Substitutions in a minibinder against a NusB/RsmB/TIM44 domain

The target was a NusB/RsmB/TIM44 domain-containing protein from Actinomycetota.

Target sequence: MKDFRTVSFETIFDANLNFEKVEVIKNKLAENQLLRCNQLIENTKNNSERILNSIETYSKNWSYNRIGKVEKCTLTLGISELIMNLTPKKVIISEWVKLTDIHSSESGAKFVNGILNSVSKEIE

Starting binder sequence: QLSPEVREFAEKHKDTYREVFKEVGLDPDSVSVDNPRLQAMYDDFPDAPENMAEVFRETLEQIREEQ

Folding the sequences together gives this model.
Amino acid sequence: MKDFRTVSFETIFDANLNFEKVEVIKNKLAENQLLRCNQLIENTKNNSERILNSIETYSKNWSYNRIGKVEKCTLTLGISELIMNLTPKKVIISEWVKLTDIHSSESGAKFVNGILNSVSKEIE
Amino acid sequence: QLSPEVREFAEKHKDTYREVFKEVGLDPDSVSVDNPRLQAMYDDFPDAPENMAEVFRETLEQIREEQ
């Protein structure tokens, strides 16, 4: 049984970050995980401009277009979860950095870690 | 209503829970079982990870800050 962060990542990765085409995911998750997944995706849709601005601000002059697709996905969802401010920030950052390391690279994980930490300082 | 999995976890680690409430300085009776931060914690970690005490402490710290 997959967790809500993994399914959210797979969903937006497969949709190429096109949130207009993302639909409710029902068949890979236990009921509580499905709720969390839908909440995260909905929050991401509702805050898409704010999330993009945060990535561009804290990527330290890296062009958004040069950021890898995995890192775009984990940054987008990680910032969305930080905005929700429900789970402790350290847990949020750790979980999304682990997913980045699994699906991309250690250098990608370090990049995501730096940005998520910077964003978390601006969120209460 | 806590799930059976969460109740089993709580019983297994009850001494840790008491210590964490003391460390945070939070009265257990002041925290609703329906607190959305607690519900999110239980939903995020149905299989109680090794670091669950630290996650619980951080969750309680968030709840205390809101009071």

Every structure and binding outcome described here was predicted by computation, and none was measured.

1. A40S, in helix 2 of the binder, gave a predicted loss against the starting design, which remained the parent. A40 had rested against target L86 while its backbone hydrogen-bonded to target R36. With serine, the binder could not be placed reliably, suggesting that a hydroxyl was poorly tolerated beside the nonpolar leucine.

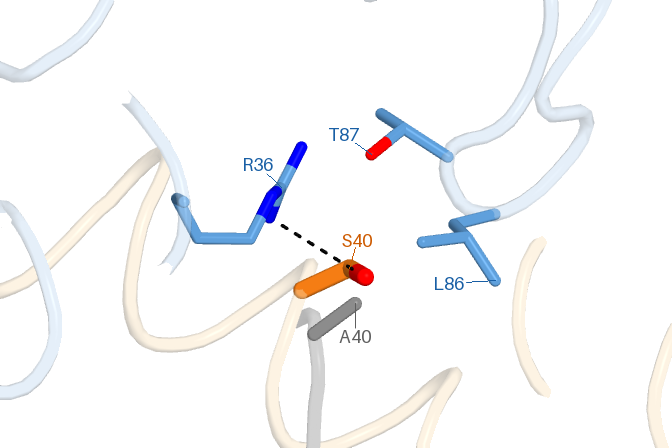
A40S is shown with target R36, L86 and T87, with the old side chain in gray, the new one in orange and target residues in blue. The close-ups each come from a single predicted structure, whose polar contacts are dashed; only those that persist from model to model count as bonds in the text.

2. A40P, at the same site, also produced a predicted loss and was dropped. Again no dependable binding geometry emerged. Proline is nonpolar but lacks the amide hydrogen used in helical bonding, so it may have distorted the backbone that met target R36.

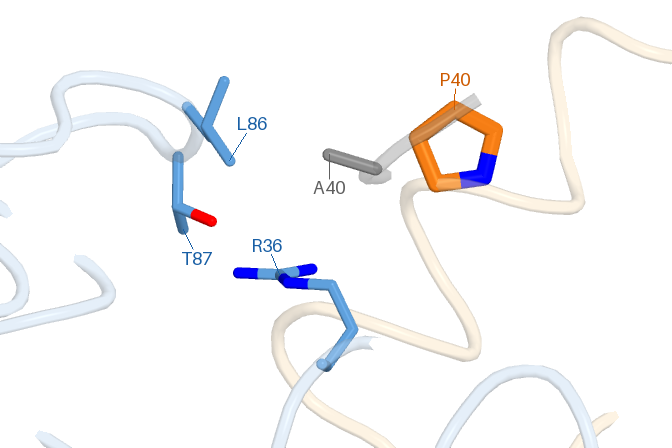
A40P is shown with target R36, L86 and T87.

3. R37Q, in helix 2, led to a predicted loss, leaving the parent unchanged. Binder R37 had hydrogen-bonded to the backbone of target loop residues N85 and L86, whereas the mutant had no well-defined placement. Glutamine, shorter and uncharged, probably engaged those carbonyls less well.

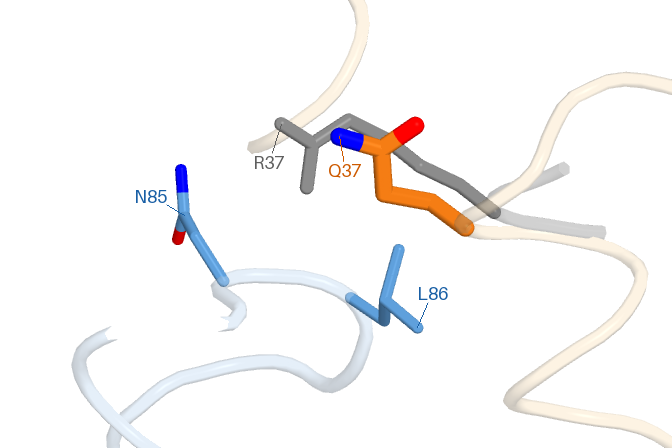
R37Q appears beside target N85 and L86.

4. D47N, in the loop after helix 2, brought a predicted gain, and this mutant became the parent. D47 had made no consistent contact, but N47 lay against target D3 and hydrogen-bonded to it. The neutral amide plausibly relieved repulsion between the aspartates while supplying a hydrogen-bond donor.

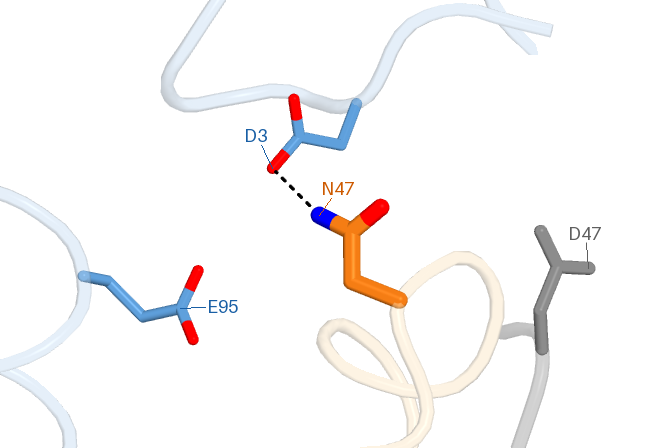
D47N is shown with target D3 and E95, with the old binder superimposed on the new pose.

5. Q62A, in helix 3, left predicted binding essentially unchanged and was not kept. The contact of binder Q62 with target P88 disappeared, while binder V55 came to touch that proline, which may have compensated.

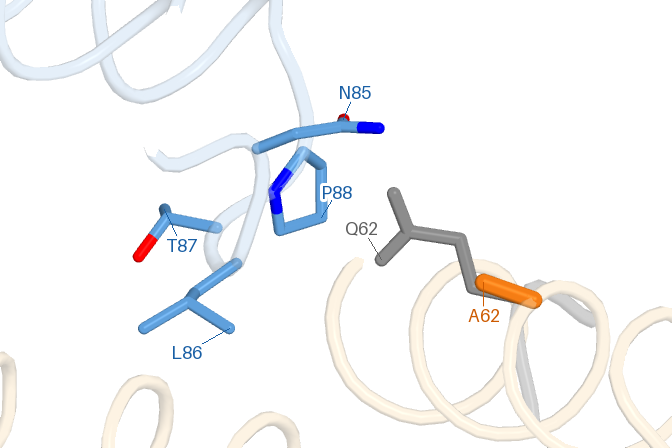
Q62A is shown near target N85, L86, T87 and P88.

6. D43A, in helix 2, yielded a predicted gain and was carried forward. Alanine gave up a hydrogen bond to target N32 and a salt bridge to target R36, but kept the packing against target F4 and R36 and the backbone hydrogen bond to target Q33. Binder P36 and R37 now packed against target L86, and binder A40 traded its backbone bond to target R36 for packing. The smaller side chain may have let the helix settle more snugly, outweighing the lost polar contacts.

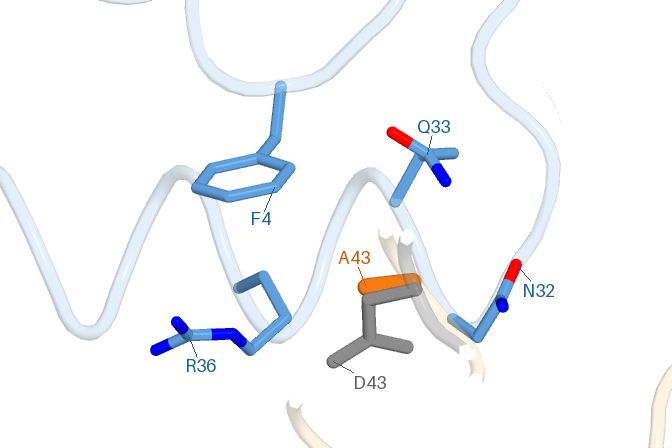
D43A appears among target F4, N32, Q33 and R36.

7. D44S in helix 2, combined with Q62N in helix 3, made no appreciable difference to predicted binding, and neither was adopted. S44 replaced a salt bridge to target R5 with a hydrogen bond. N62 lost the marginal contact that glutamine had made with target L86 and P88. The salt bridge seemed dispensable in this pairing, although opposing effects could have cancelled.

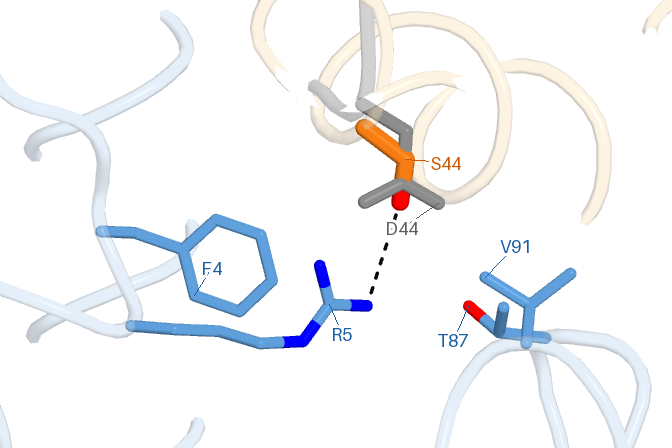
D44S is shown with target F4, R5, T87 and V91.

8. M41F in helix 2 and Q62M in helix 3 together gave a predicted gain, and both entered the parent. Binder position 41 had no persistent target contact before or after. M62 lay along target N85, T87 and P88, a loop that glutamine had only grazed. Either this packing or an effect of phenylalanine within the binder could have been responsible.

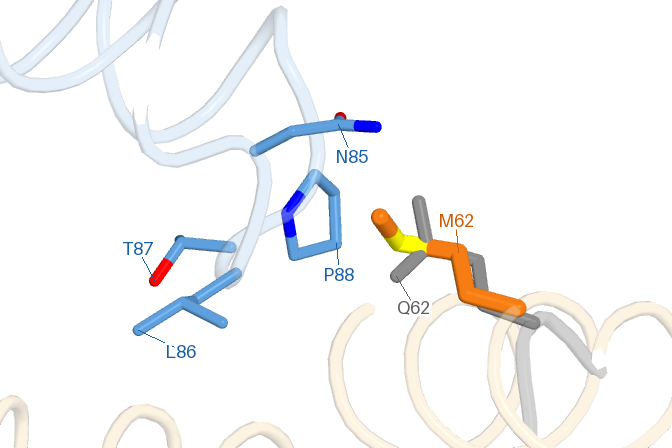
Q62M is shown near target N85, L86, T87 and P88.

9. A43S resulted in a predicted loss, so alanine stayed. Serine kept the backbone bond to target Q33 and the packing against target R36, and added a hydrogen bond to that arginine, but it lost contact with target F4. Since alanine had also outperformed aspartate, a small nonpolar group appeared to suit this site better than extra polar bonds.

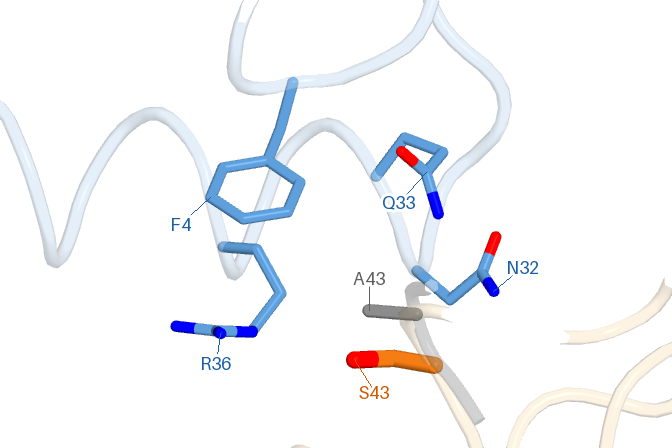
A43S appears among target F4, N32, Q33 and R36.

10. E54V, in helix 3, caused a large predicted loss and was discarded. Binder E54 had formed a salt bridge with target K90, and the mutant could not be positioned with confidence. Removal of the charge and the weaker helix preference of the branched valine may both have contributed.

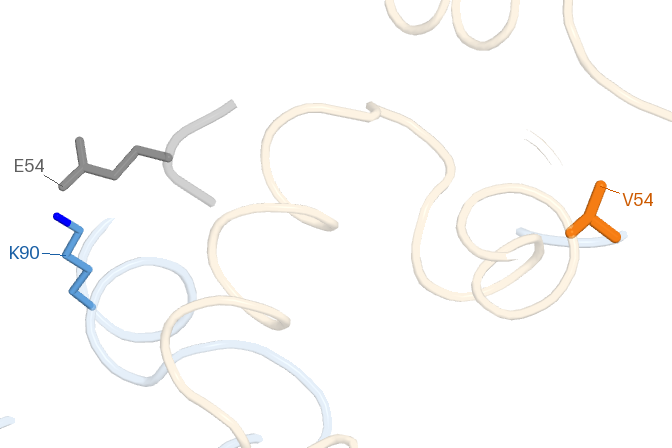
E54V is shown with target K90, with the mutant superimposed on the parent's pose.

11. With M62L came a large predicted loss, and the parent was retained. Leucine made none of methionine's contacts with target N85, T87 and P88, and the binder shifted. Binder N47 lost its bond to target D3, while binder V55 and E58 left target V91 and P88, respectively. Instead, binder V20 met target P88, the backbone of binder Y42 bonded to target N32, and binder D44 approached the like-charged target E81. Leucine's branched shape may have fitted poorly where the flexible methionine had lain.

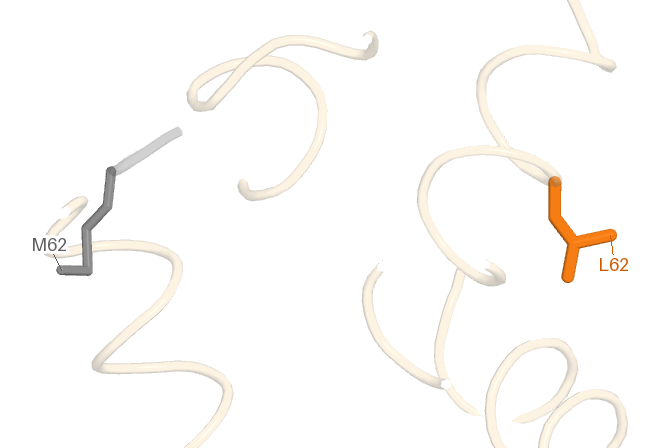
M62L is shown with the old binder superimposed on the new pose and no target residue near enough to draw.

12. D44N registered a predicted loss and was not kept. The salt bridge to target R5 became a neutral hydrogen bond, which is expected to be weaker. Serine had made the same exchange without a net penalty, though alongside Q62N and in an earlier parent, so shape or context probably mattered as well as charge.

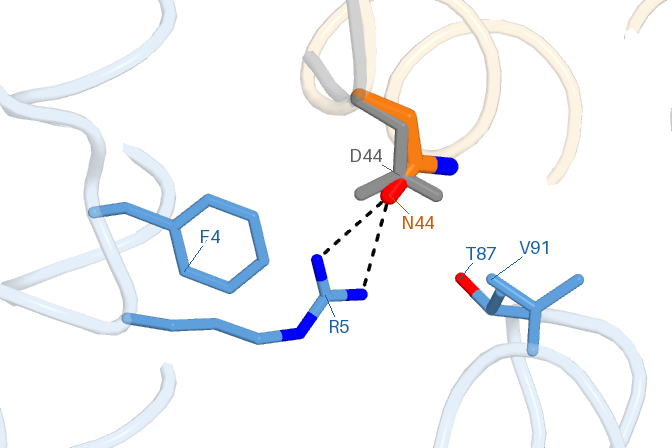
D44N is shown with target F4, R5, T87 and V91.

13. P36L in helix 2, paired with M62N, produced a predicted gain, and the mutant became the parent. L36 packed against target L86, which proline had only brushed, while N62 gave up methionine's contacts with the target loop. Binder V55 gained contact with target P88, and binder E58 lost a salt bridge to target K90. The leucine-to-leucine packing was a plausible cause, but neither substitution was tested alone.

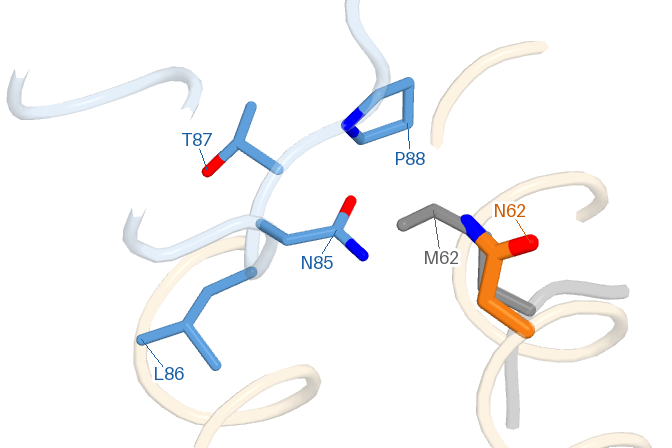
M62N is shown near target N85, L86, T87 and P88.

14. E8A in helix 1 and N62M jointly gave a predicted loss, and both were dropped. Binder position 8 made no lasting target contact in either form, and M62 recovered its packing against target N85, T87 and P88. The contacts did not explain the loss, which could not be assigned to either substitution.

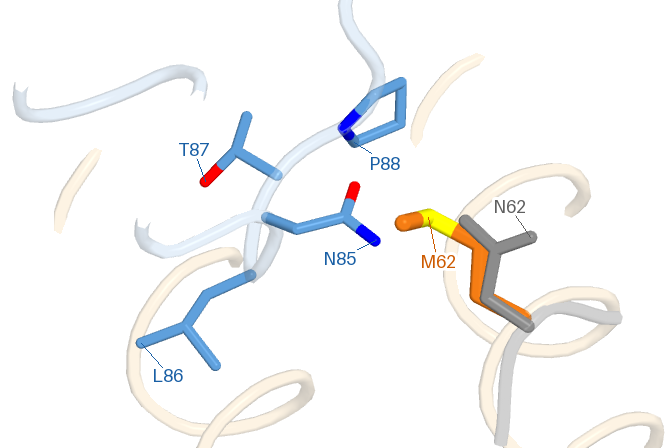
N62M is shown near target N85, L86, T87 and P88.

15. For M52L, in the loop before helix 3, the outcome was a predicted loss, and methionine stayed. Neither side chain consistently touched the target, so any effect was presumably indirect, perhaps through the binder's own packing.

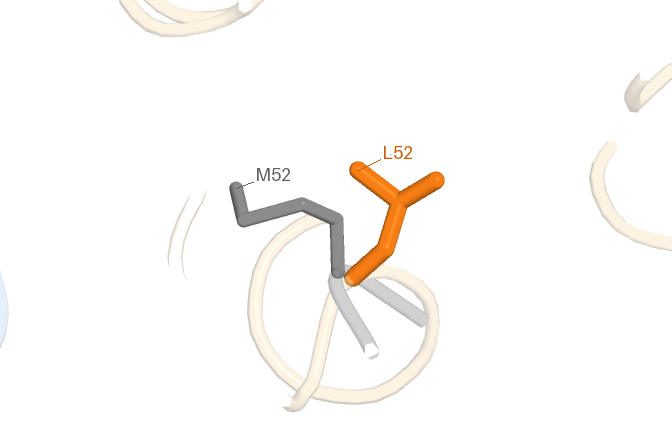
M52L is shown with no target residue near enough to draw.

16. N51D, in the same loop, delivered a predicted gain and was kept. Neither residue made a regular target contact. The only new feature, binder D44 lying near the like-charged target E81, would ordinarily be unfavorable, so the contacts left the gain unexplained.

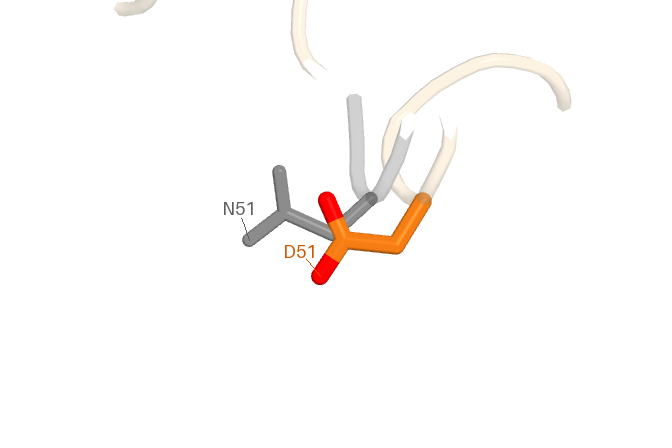
N51D is shown with no target residue near enough to draw.

17. F45E, in the loop after helix 2, incurred a large predicted loss and was rejected. Binder F45 had packed against target V91, and no reliable complex was obtained with glutamate. Replacing an aromatic ring with a charge probably disrupted this hydrophobic contact.

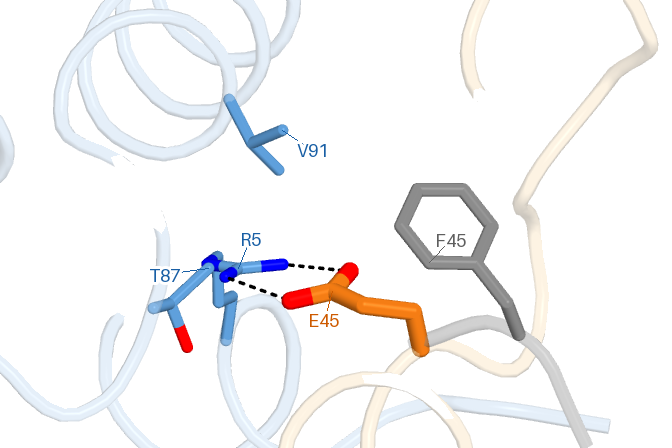
F45E appears beside target R5, T87 and V91.

The best design overall was mutant 16, which showed a large predicted gain over the start and carried P36L, M41F, D43A, D47N, N51D and Q62N. Its interface was modelled with confidence.

Final binder sequence: QLSPEVREFAEKHKDTYREVFKEVGLDPDSVSVDNLRLQAFYADFPNAPEDMAEVFRETLENIREEQ

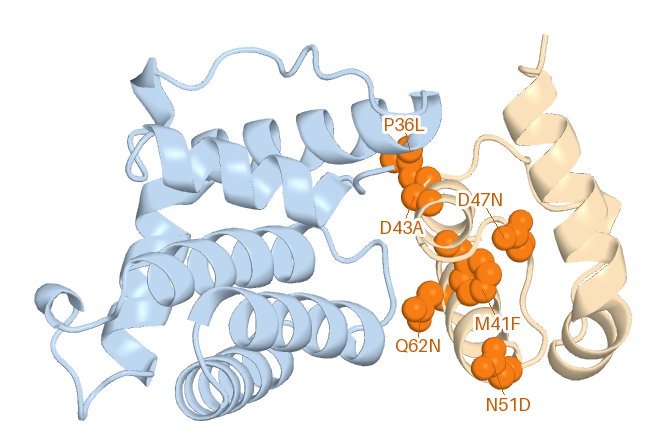
The whole final complex is shown with the target in pale blue, the binder in pale orange and the side chains that differ from the start as orange spheres.

The predictions favored a binder that covered target L86, P88 and V91 with mostly nonpolar side chains. In the final model, binder L36, R37 and A40 met target L86, binder F45 and V55 met target V91, and binder V55 and E58 met target P88. Beside target R36, alanine was preferred at binder positions 40 and 43, with the backbone of the latter bonded to target Q33.

Among polar binder residues, the predictions favored arginine at 37 for the backbone of target N85 and, less firmly, aspartate at 44 for target R5. They also favored asparagine at 47 and glutamate at 54, although their earlier bonds to target D3 and K90 were not among the final contacts. Binder position 62 did not need to touch the target. The changes to avoid, by these predictions, were serine or proline at 40, serine or aspartate at 43, glutamine at 37, asparagine at 44 and leucine at 52, and above all glutamate at 45, valine at 54 and leucine at 62.